# Side-chain replacements in an antibody Fv against homoserine dehydrogenase

The target, homoserine dehydrogenase from Pseudomonadota: MTVVKSVSIADIAIVGLGDVGTRFLEEMLRLKDRGIRIVSVAETEDTPGRRLAAEQGIPLKTLDEIVAKGHTVDVIFDLTGSLSLRRMLREKMIETGNRHTIIAPETMARLLWAVVTDEVLDDAGHVRGY

The starting Fv, numbered sequentially along each chain: VH: QVQLVQSGAEVKKPGASVKVSCKASGYIFTDRAINWVRQATGQGLEWMGWIKPKNGNTGYAQKFQGRVTMTRNTSISTAYMELSSLRSEDTAVYYCARTLTPTRVDAFAYWGQGTTVTVSS VL: QSVLTQPPSVSAAPGQKVTISCSGSSSELVRARISWYQQLPGTAPKLLIYDNNQRASGIPDRFSGSKSGTSATLGITGLQTGDEADYYCGTYLPRGKKENVFGGGTKLTVL

Backbone model:
Amino acid sequence: MTVVKSVSIADIAIVGLGDVGTRFLEEMLRLKDRGIRIVSVAETEDTPGRRLAAEQGIPLKTLDEIVAKGHTVDVIFDLTGSLSLRRMLREKMIETGNRHTIIAPETMARLLWAVVTDEVLDDAGHVRGY
Amino acid sequence: QVQLVQSGAEVKKPGASVKVSCKASGYIFTDRAINWVRQATGQGLEWMGWIKPKNGNTGYAQKFQGRVTMTRNTSISTAYMELSSLRSEDTAVYYCARTLTPTRVDAFAYWGQGTTVTVSS
Amino acid sequence: QSVLTQPPSVSAAPGQKVTISCSGSSSELVRARISWYQQLPGTAPKLLIYDNNQRASGIPDRFSGSKSGTSATLGITGLQTGDEADYYCGTYLPRGKKENVFGGGTKLTVL
Repeated sequence: MTVVKSVSIADIAIVGLGDVGTRFLEEMLRLKDRGIRIVSVAETEDTPGRRLAAEQGIPLKTLDEIVAKGHTVDVIFDLTGSLSLRRMLREKMIETGNRHTIIAPETMARLLWAVVTDEVLDDAGHVRGY
Repeated sequence: QVQLVQSGAEVKKPGASVKVSCKASGYIFTDRAINWVRQATGQGLEWMGWIKPKNGNTGYAQKFQGRVTMTRNTSISTAYMELSSLRSEDTAVYYCARTLTPTRVDAFAYWGQGTTVTVSS
Repeated sequence: QSVLTQPPSVSAAPGQKVTISCSGSSSELVRARISWYQQLPGTAPKLLIYDNNQRASGIPDRFSGSKSGTSATLGITGLQTGDEADYYCGTYLPRGKKENVFGGGTKLTVL
């Protein structure tokens, strides 16, 4: 059964939990009470962001699993910087017939960052790196 | 479960240095910055600086720049704060503290028990 | 020139409500994320509130935080004798010196 979107404003998935993705995850977690729900994350390495997601009870999913959720995922934030992964996501969207989910690049995450925080996001995604 | 255990009390003379240790457990040491905060008797909290254990990078409060050195040994999950050229006004309890999440620089969710440093002639 | 100003002391009877203010004149404080710490006598500080109004893990809901403009407030209801402590606000200021700062502290006495 597909979760009805009227329960939240936006259901998002975050692909890539390196420095940028980890910082983005932290800021999106602040917005749970405003109807932003992080329904899954994808990260192949054991990063601080991946461990944070586990602490918060956010499911770790494969790209196939994220794309297959169809109408229940509104936005996938691709924060990997990988052109090959972006292509793979596009291919999987076609294969599953998913016409709902938007794939948002890092530029969109940085724009949202600038709106929700007074901090400057550097190339490492953190004030002093990690 | 997250725990920060600090070294014991120190008594020093003016002009000496002190090095306080902070051993972390219950989490991956390189995931979070360690901050140092001191408190003189009957006074408020004073932030001294942070260290990022993954790469050793530091940021010091302007007041302590030139006198403080923060280091770590990742193999034993231990952070250190060394304060040189001690004066009587450096008599305080020194705390280490860990931030709430990986990238935050505030919200010190976990604190060590404190280390009393007494500087007397 | 304290960035964050707190009253030096407040008092109230058991069962009552008390508030503790934390304010400053810097425009940087408008978007600041204020944390509140409790320090019981002889102990390390304990995080109560972060991000202006979020309770830390294990903190009962009789502790609350709010912020308007450059002024933040810690509220404690159902006051207990065990709440007698020093209370500090703190924040990270990302511009200028890029330092964490604390208020001067407020001693709460439960009469």

All structures and outcomes described here are computed predictions, not laboratory measurements.

## Heavy-chain Thr30→Ile

With heavy-chain Thr30→Ile in place, the Fv is predicted to bind less well than the starting design, which serves as the baseline. Thr30 lies in CDR-H1 and has no consistent contact with the target, and the mutant cannot be placed on the target reliably. The contacts therefore do not explain the loss. Threonine stays.

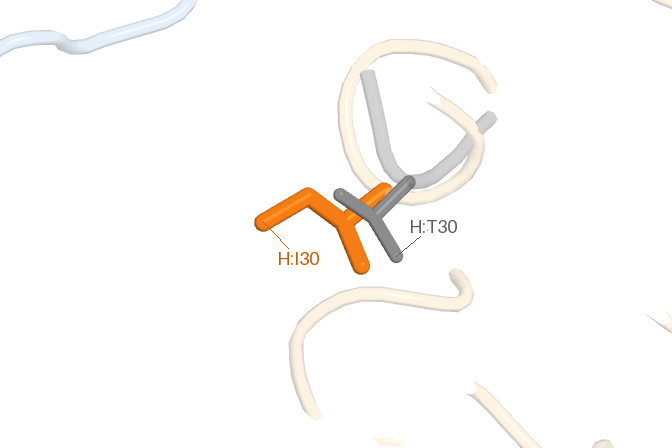
Heavy-chain Thr30→Ile, with the old side chain gray and the new one orange; target residues, blue in the close-ups, are too distant to appear here. Only one of the repeated predictions is pictured each time, with dashes for its possible hydrogen bonds; only those that persist from model to model count as bonds in the text.

## Heavy-chain Thr101→Ser

Modelling says that heavy-chain Thr101→Ser weakens the interface. In CDR-H3, Thr101 both hydrogen-bonds to and rests against Glu26, a helical residue of the target. Serine keeps the hydroxyl but lacks the methyl group, so lost packing is a plausible cause, although the mutant's position is too uncertain to confirm it. The baseline is unchanged.

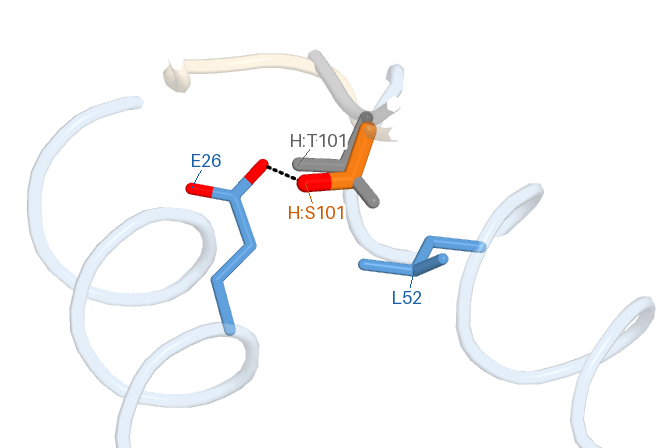
Heavy-chain Thr101→Ser beside target Glu26 and Leu52.

## Heavy-chain Pro102→Ala

Here heavy-chain Pro102→Ala is examined. Predicted binding is greatly diminished. This CDR-H3 proline nestles among target Thr22, Glu26, Pro48 and Leu52, bridging helical segments, whereas the mutant gives no dependable arrangement of the complex. Alanine offers less surface and frees the backbone, and either effect could spoil the fit. Proline is retained.

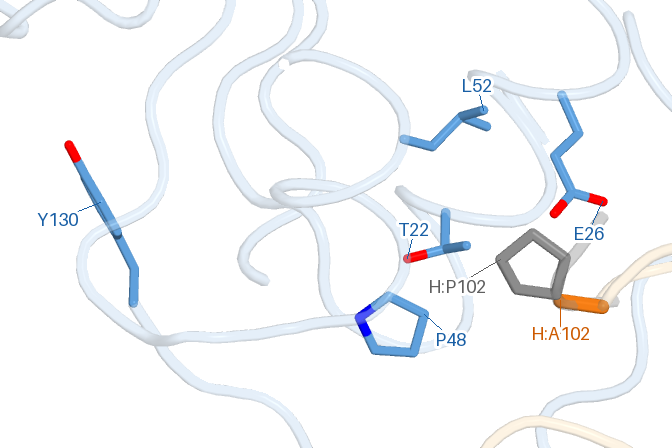
Heavy-chain Pro102→Ala with target Thr22, Glu26, Pro48, Leu52 and Tyr130.

## Heavy-chain Thr101→Phe

Heavy-chain Thr101→Phe: a better binder, by prediction. Phenylalanine gives up the hydrogen bond to target Glu26, but still lies against that residue and now reaches target Leu52. Covering a nonpolar leucine seems to be worth more than the polar bond. Elsewhere, light-chain Arg31 gains a hydrogen bond to the backbone of target Ala114, and light-chain Pro94 meets target Asp118. This mutant becomes the baseline.

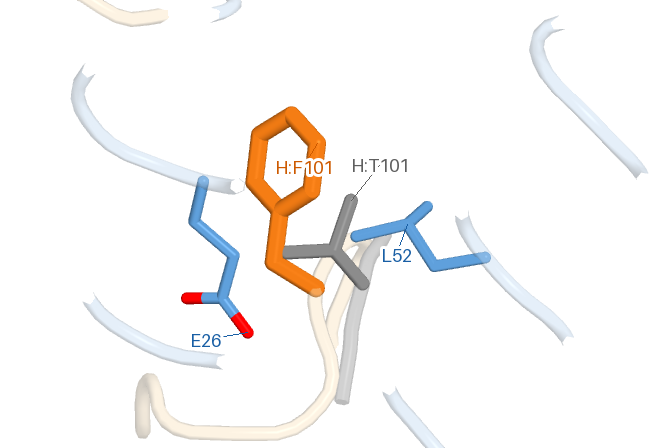
Heavy-chain Thr101→Phe beside target Glu26 and Leu52.

## Heavy-chain Ile28→Val

The thing to know about heavy-chain Ile28→Val is that it strengthens the predicted interaction. At this CDR-H1 position, both side chains lean on helical Arg51 of the target. Valine keeps the branched, nonpolar character of isoleucine with one carbon fewer, and the unchanged contact does not reveal why it does better. Val28 joins Phe101 in the baseline.

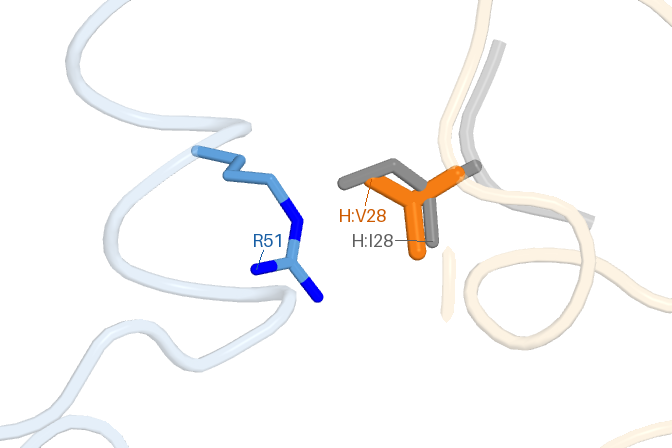
Heavy-chain Ile28→Val next to target Arg51.

## Heavy-chain Thr103→Gln

With heavy-chain Thr103→Gln in place, the Fv is expected to underperform the baseline. Thr103, in CDR-H3, sits against target Thr22, Arg23 and Glu26, and hydrogen-bonds to Glu26 through both its backbone and its hydroxyl. Glutamine preserves the packing and the backbone bond, but its longer side chain bonds to target Asp19 instead. Light-chain Arg95 also loses its packing against target Asp118. The new bond appears to be a poor exchange, and threonine stays.

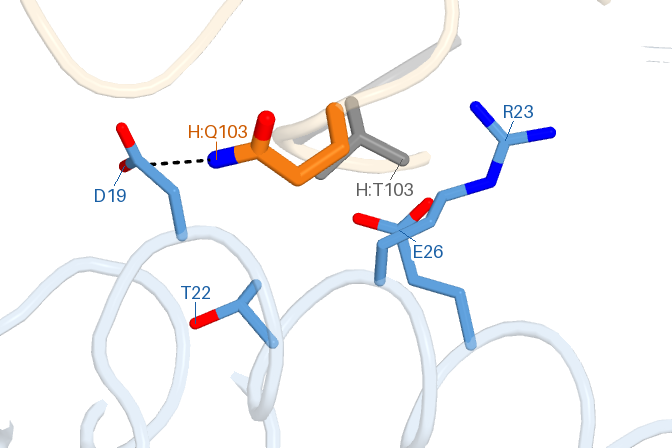
Heavy-chain Thr103→Gln among target Asp19, Thr22, Arg23 and Glu26.

## Heavy-chain Pro102→Tyr

Modelling says that heavy-chain Pro102→Tyr leaves the interface about as strong as before. Tyrosine still touches target Pro48 and Leu52, adds packing and a hydrogen bond with target Glu55, and bonds to target Glu26 through its backbone. Against this, proline's packing with target Thr22 and Glu26 disappears, heavy-chain Phe101 leaves target Leu52, and heavy-chain Thr103 no longer rests against target Glu26. Gains and losses seem to cancel, and the baseline keeps proline.

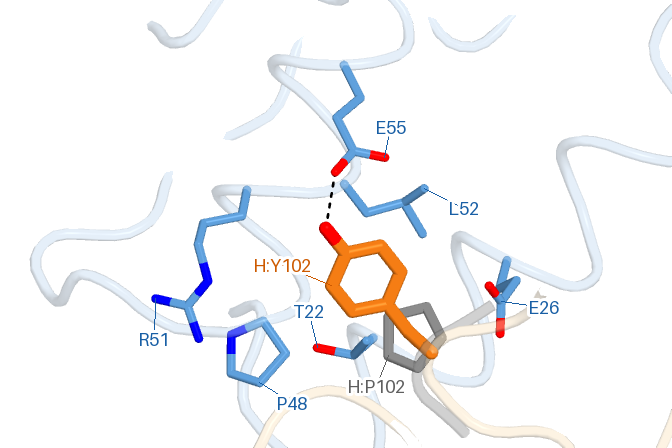
Heavy-chain Pro102→Tyr with target Thr22, Glu26, Pro48, Arg51, Leu52 and Glu55.

## Heavy-chain Phe101→Thr

Here the reversion heavy-chain Phe101→Thr is examined, with Val28 now present. Computed binding is diminished. Threonine touches target Glu26 but falls short of target Leu52. Packing is also lost between heavy-chain Pro102 and target Glu26, and between light-chain Arg95 and target Asp118. The result supports the inference that position 101 benefits from a longer nonpolar reach, and phenylalanine remains.

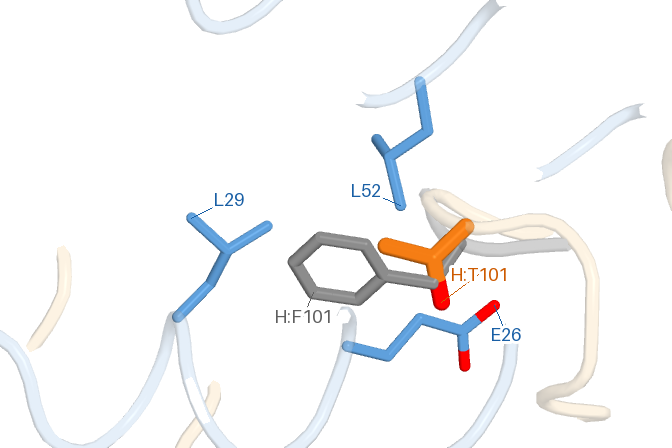
Heavy-chain Phe101→Thr near target Glu26, Leu29 and Leu52.

## Heavy-chain Thr103→Asn

Heavy-chain Thr103→Asn: a far worse binder in the prediction. Asparagine keeps the backbone and side-chain hydrogen bonds to target Glu26 and stays against target Arg23 and Glu26, but loses target Thr22. Its flat amide may fit less snugly than branched threonine.

Farther away, light-chain Arg33 loses its hydrogen bond to the backbone of target Val116, and light-chain Asp51 loses its salt bridge to target Arg30. A new contact between heavy-chain Trp50 and target Tyr130 evidently does not compensate. The replacement is dropped.

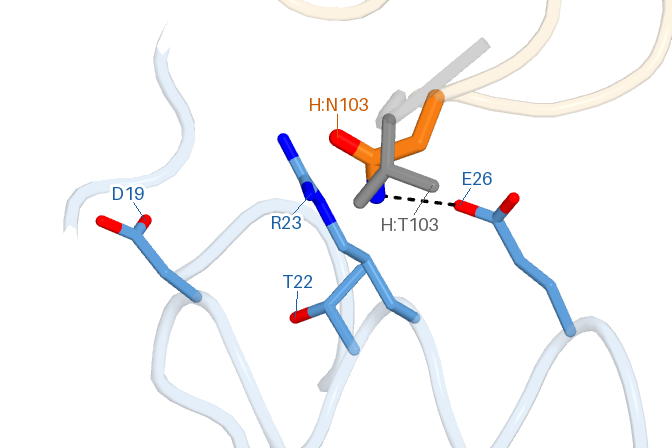
Heavy-chain Thr103→Asn among target Asp19, Thr22, Arg23 and Glu26.

## Heavy-chain Phe101→Leu

The thing to know about heavy-chain Phe101→Leu is that it leaves predicted binding essentially alone. Leucine contacts target Glu26 and Leu52, just as phenylalanine does. Taken with the serine and threonine results, this suggests that the position rewards nonpolar bulk and has no special need for an aromatic ring. The baseline keeps Phe101.

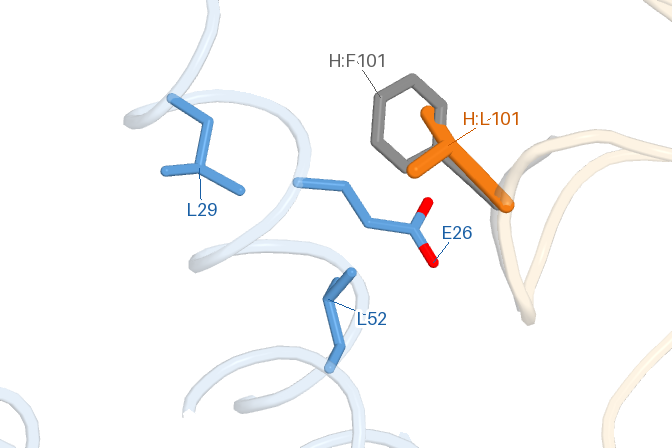
Heavy-chain Phe101→Leu near target Glu26, Leu29 and Leu52.

## Heavy-chain Arg32→Glu

With heavy-chain Arg32→Glu in place, the Fv is predicted to fall far below the baseline. Arg32, in CDR-H1, forms a salt bridge with Glu55 on a target helix. Reversing the charge would remove that attraction and could bring two carboxylates together. This remains an inference, because no trustworthy structure emerges for the mutant complex. Arginine is kept.

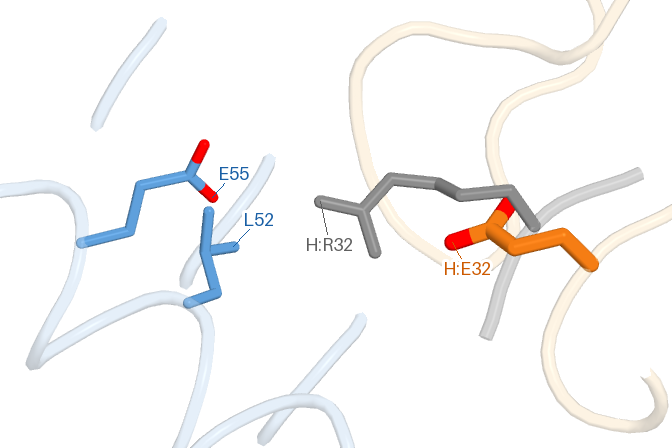
Heavy-chain Arg32→Glu with target Leu52 and Glu55.

## Heavy-chain Thr103→Trp

Modelling says that heavy-chain Thr103→Trp severely weakens the interface. Tryptophan retains contact with target Arg23 and the backbone bond to target Glu26, but forfeits the side-chain hydrogen bond and the packing against target Thr22 and Glu26. The indole is probably too large for the space threonine occupies.

Heavy-chain Arg104 gains a backbone hydrogen bond to target Glu26. As with asparagine, however, light-chain Arg33 loses its bond to target Val116, and light-chain Asp51 its salt bridge to target Arg30. Thr103 stays.

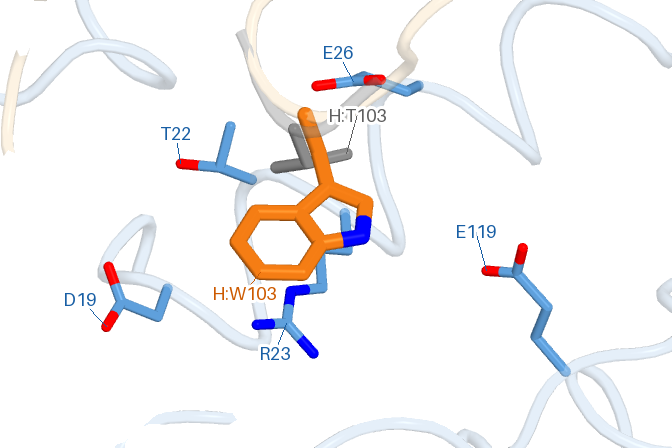
Heavy-chain Thr103→Trp with target Asp19, Thr22, Arg23, Glu26 and Glu119.

## Light-chain Asp51→Leu

Here light-chain Asp51→Leu, in CDR-L2, is examined. Predicted binding is reduced. Aspartate forms a salt bridge with helical Arg30 of the target, while leucine can only lie against it, so the missing charge is a likely contributor.

Other contacts rearrange as well. Light-chain Arg33 loses its hold on target Arg30 and Val116, and light-chain Pro94 leaves target Glu119. In return, heavy-chain Arg104 forms a salt bridge with Glu119, and light-chain Arg95 bonds to the backbone of target Asp118. The baseline retains aspartate.

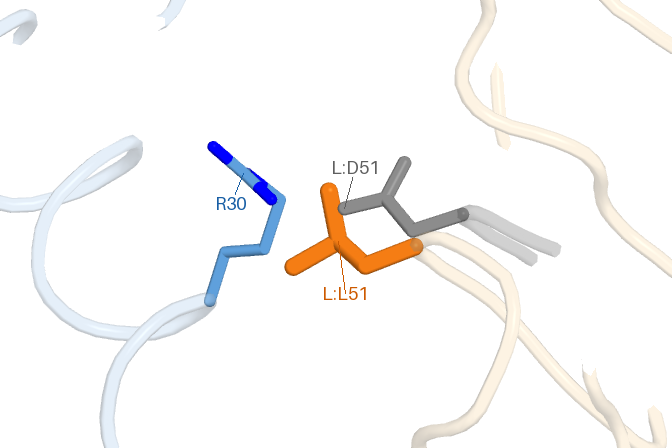
Light-chain Asp51→Leu next to target Arg30.

## Light-chain Arg33→Trp

Light-chain Arg33→Trp: a better binder, as computed. This CDR-L1 arginine forms a salt bridge with target Glu27, but also sits near the positive charges of target Arg23 and Arg30. Tryptophan gives up the salt bridge, keeps the packing against Arg30 and the hydrogen bond to the backbone of target Val116, and adds packing against Val116. Heavy-chain Arg104 also settles against target Glu26.

A neutral indole probably suits the site because it relieves repulsion while still offering a broad face and a hydrogen-bond donor. Trp33 is carried into the baseline.

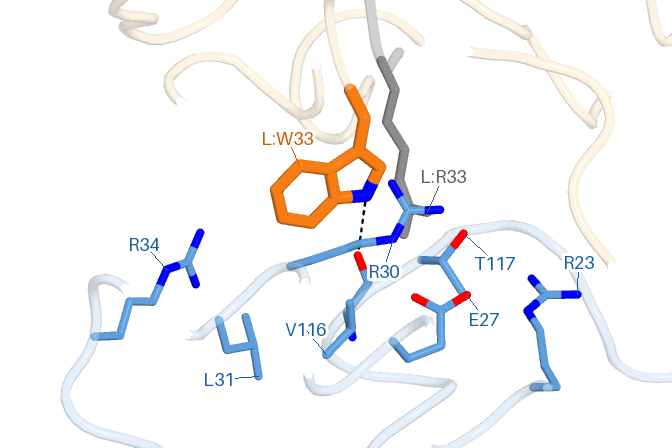
Light-chain Arg33→Trp with target Arg23, Glu27, Arg30, Leu31, Arg34, Val116 and Thr117.

## Heavy-chain Arg104→Lys

The thing to know about heavy-chain Arg104→Lys is that it weakens the modelled interaction. Arg104, in CDR-H3, lies against target Glu26 and Arg30, despite sharing the latter's charge. Lysine keeps the Glu26 contact and gains a salt bridge to target Glu27, but loses the packing against Arg30 while remaining near its charge. Light-chain Arg31 also loses its bond to the backbone of target Ala114. The broad guanidinium group may supply a fit that charge alone cannot, and arginine stays.

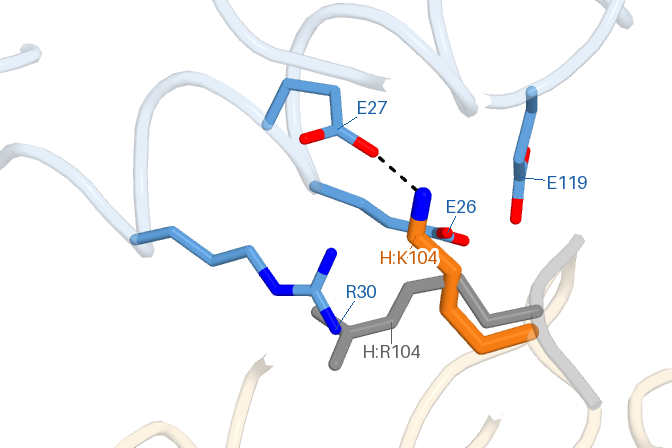
Heavy-chain Arg104→Lys among target Glu26, Glu27, Arg30 and Glu119.

## Heavy-chain Thr103→Asn alongside light-chain Trp33

With heavy-chain Thr103→Asn placed in the Trp33 baseline, the Fv is predicted to underperform by a wide margin. Asparagine again keeps its hydrogen bonds to target Glu26 and loses target Thr22. This time the Fv shifts on the target, heavy-chain Arg104 comes away from Glu26, and light-chain Arg31 loses its bonds to the backbone of target Ala114 and Val115. A large loss in both backgrounds suggests that shape matters here as well as hydrogen bonding. Threonine is retained.

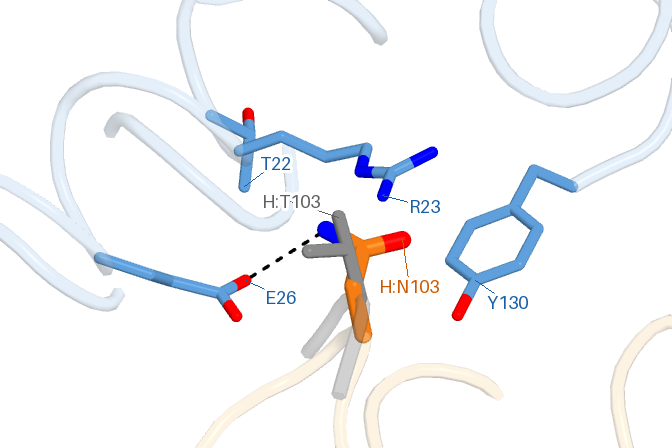
Heavy-chain Thr103→Asn with target Thr22, Arg23, Glu26 and Tyr130.

## Light-chain Asp51→Glu

Modelling says that light-chain Asp51→Glu greatly weakens the interface. Both acids touch target Arg30 and form a salt bridge with it, so the local contacts do not explain the difference. Elsewhere, light-chain Arg31 loses hydrogen bonds to the backbone of target Ala114 and Thr117, and heavy-chain Arg104 exchanges packing against target Glu26 for a salt bridge. Accommodating the extra methylene may disturb the wider interface. Aspartate stays.

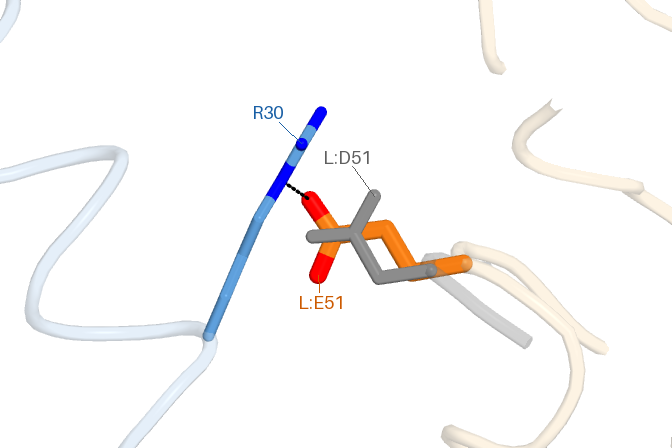
Light-chain Asp51→Glu next to target Arg30.

## Heavy-chain Ile28→Val and Thr101→Phe with light-chain Arg33→Trp

The best design of the series combines these three replacements. It is predicted to bind far better than the starting Fv, and its interface is modelled with moderate confidence.

Its sequence: VH: QVQLVQSGAEVKKPGASVKVSCKASGYVFTDRAINWVRQATGQGLEWMGWIKPKNGNTGYAQKFQGRVTMTRNTSISTAYMELSSLRSEDTAVYYCARTLFPTRVDAFAYWGQGTTVTVSS VL: QSVLTQPPSVSAAPGQKVTISCSGSSSELVRAWISWYQQLPGTAPKLLIYDNNQRASGIPDRFSGSKSGTSATLGITGLQTGDEADYYCGTYLPRGKKENVFGGGTKLTVL

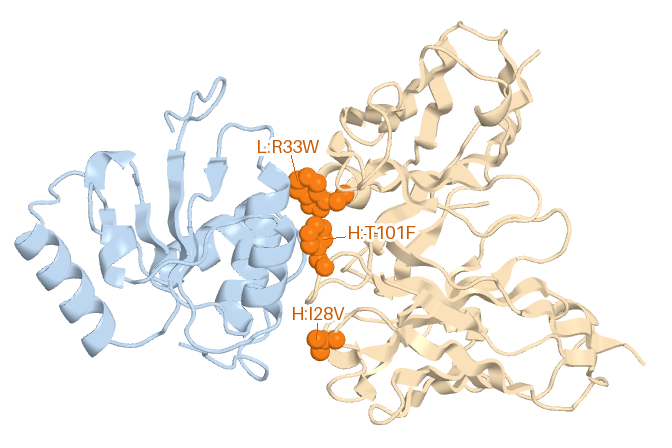
The whole final complex, with the target pale blue, the Fv pale orange and the side chains that differ from the start as orange spheres.

The predictions favor a CDR-H3 that fits closely around target Glu26 and Leu52. Heavy-chain position 101 does best with a large nonpolar side chain, either phenylalanine or leucine. Position 102 accepts proline or tyrosine, both of which reach target Pro48 and Leu52. Position 103 favors threonine, the only residue tried that both touches target Thr22 and bonds to Glu26 through its side chain, and position 104 favors arginine over lysine. In CDR-H1, valine is preferred to isoleucine at position 28, and Arg32 supplies a positive charge opposite target Glu55.

On the light chain, the predictions favor neutral, aromatic Trp33 against target Arg30 and Val116, and the short acid Asp51 paired with Arg30. Light-chain Arg31, Asn53, Gln54, Pro94 and Arg95, like heavy-chain Asp31, also contact the target, but their preferences are untested.

The predictions disfavor small side chains at heavy-chain 101, alanine at 102, amides or a bulky ring at 103, an acid at 32 and, for unclear reasons, isoleucine at 30. They also disfavor neutralizing or lengthening light-chain Asp51. Against this target, preserving a charge or a hydrogen bond appears to be insufficient unless the side chain also has a suitable length and shape.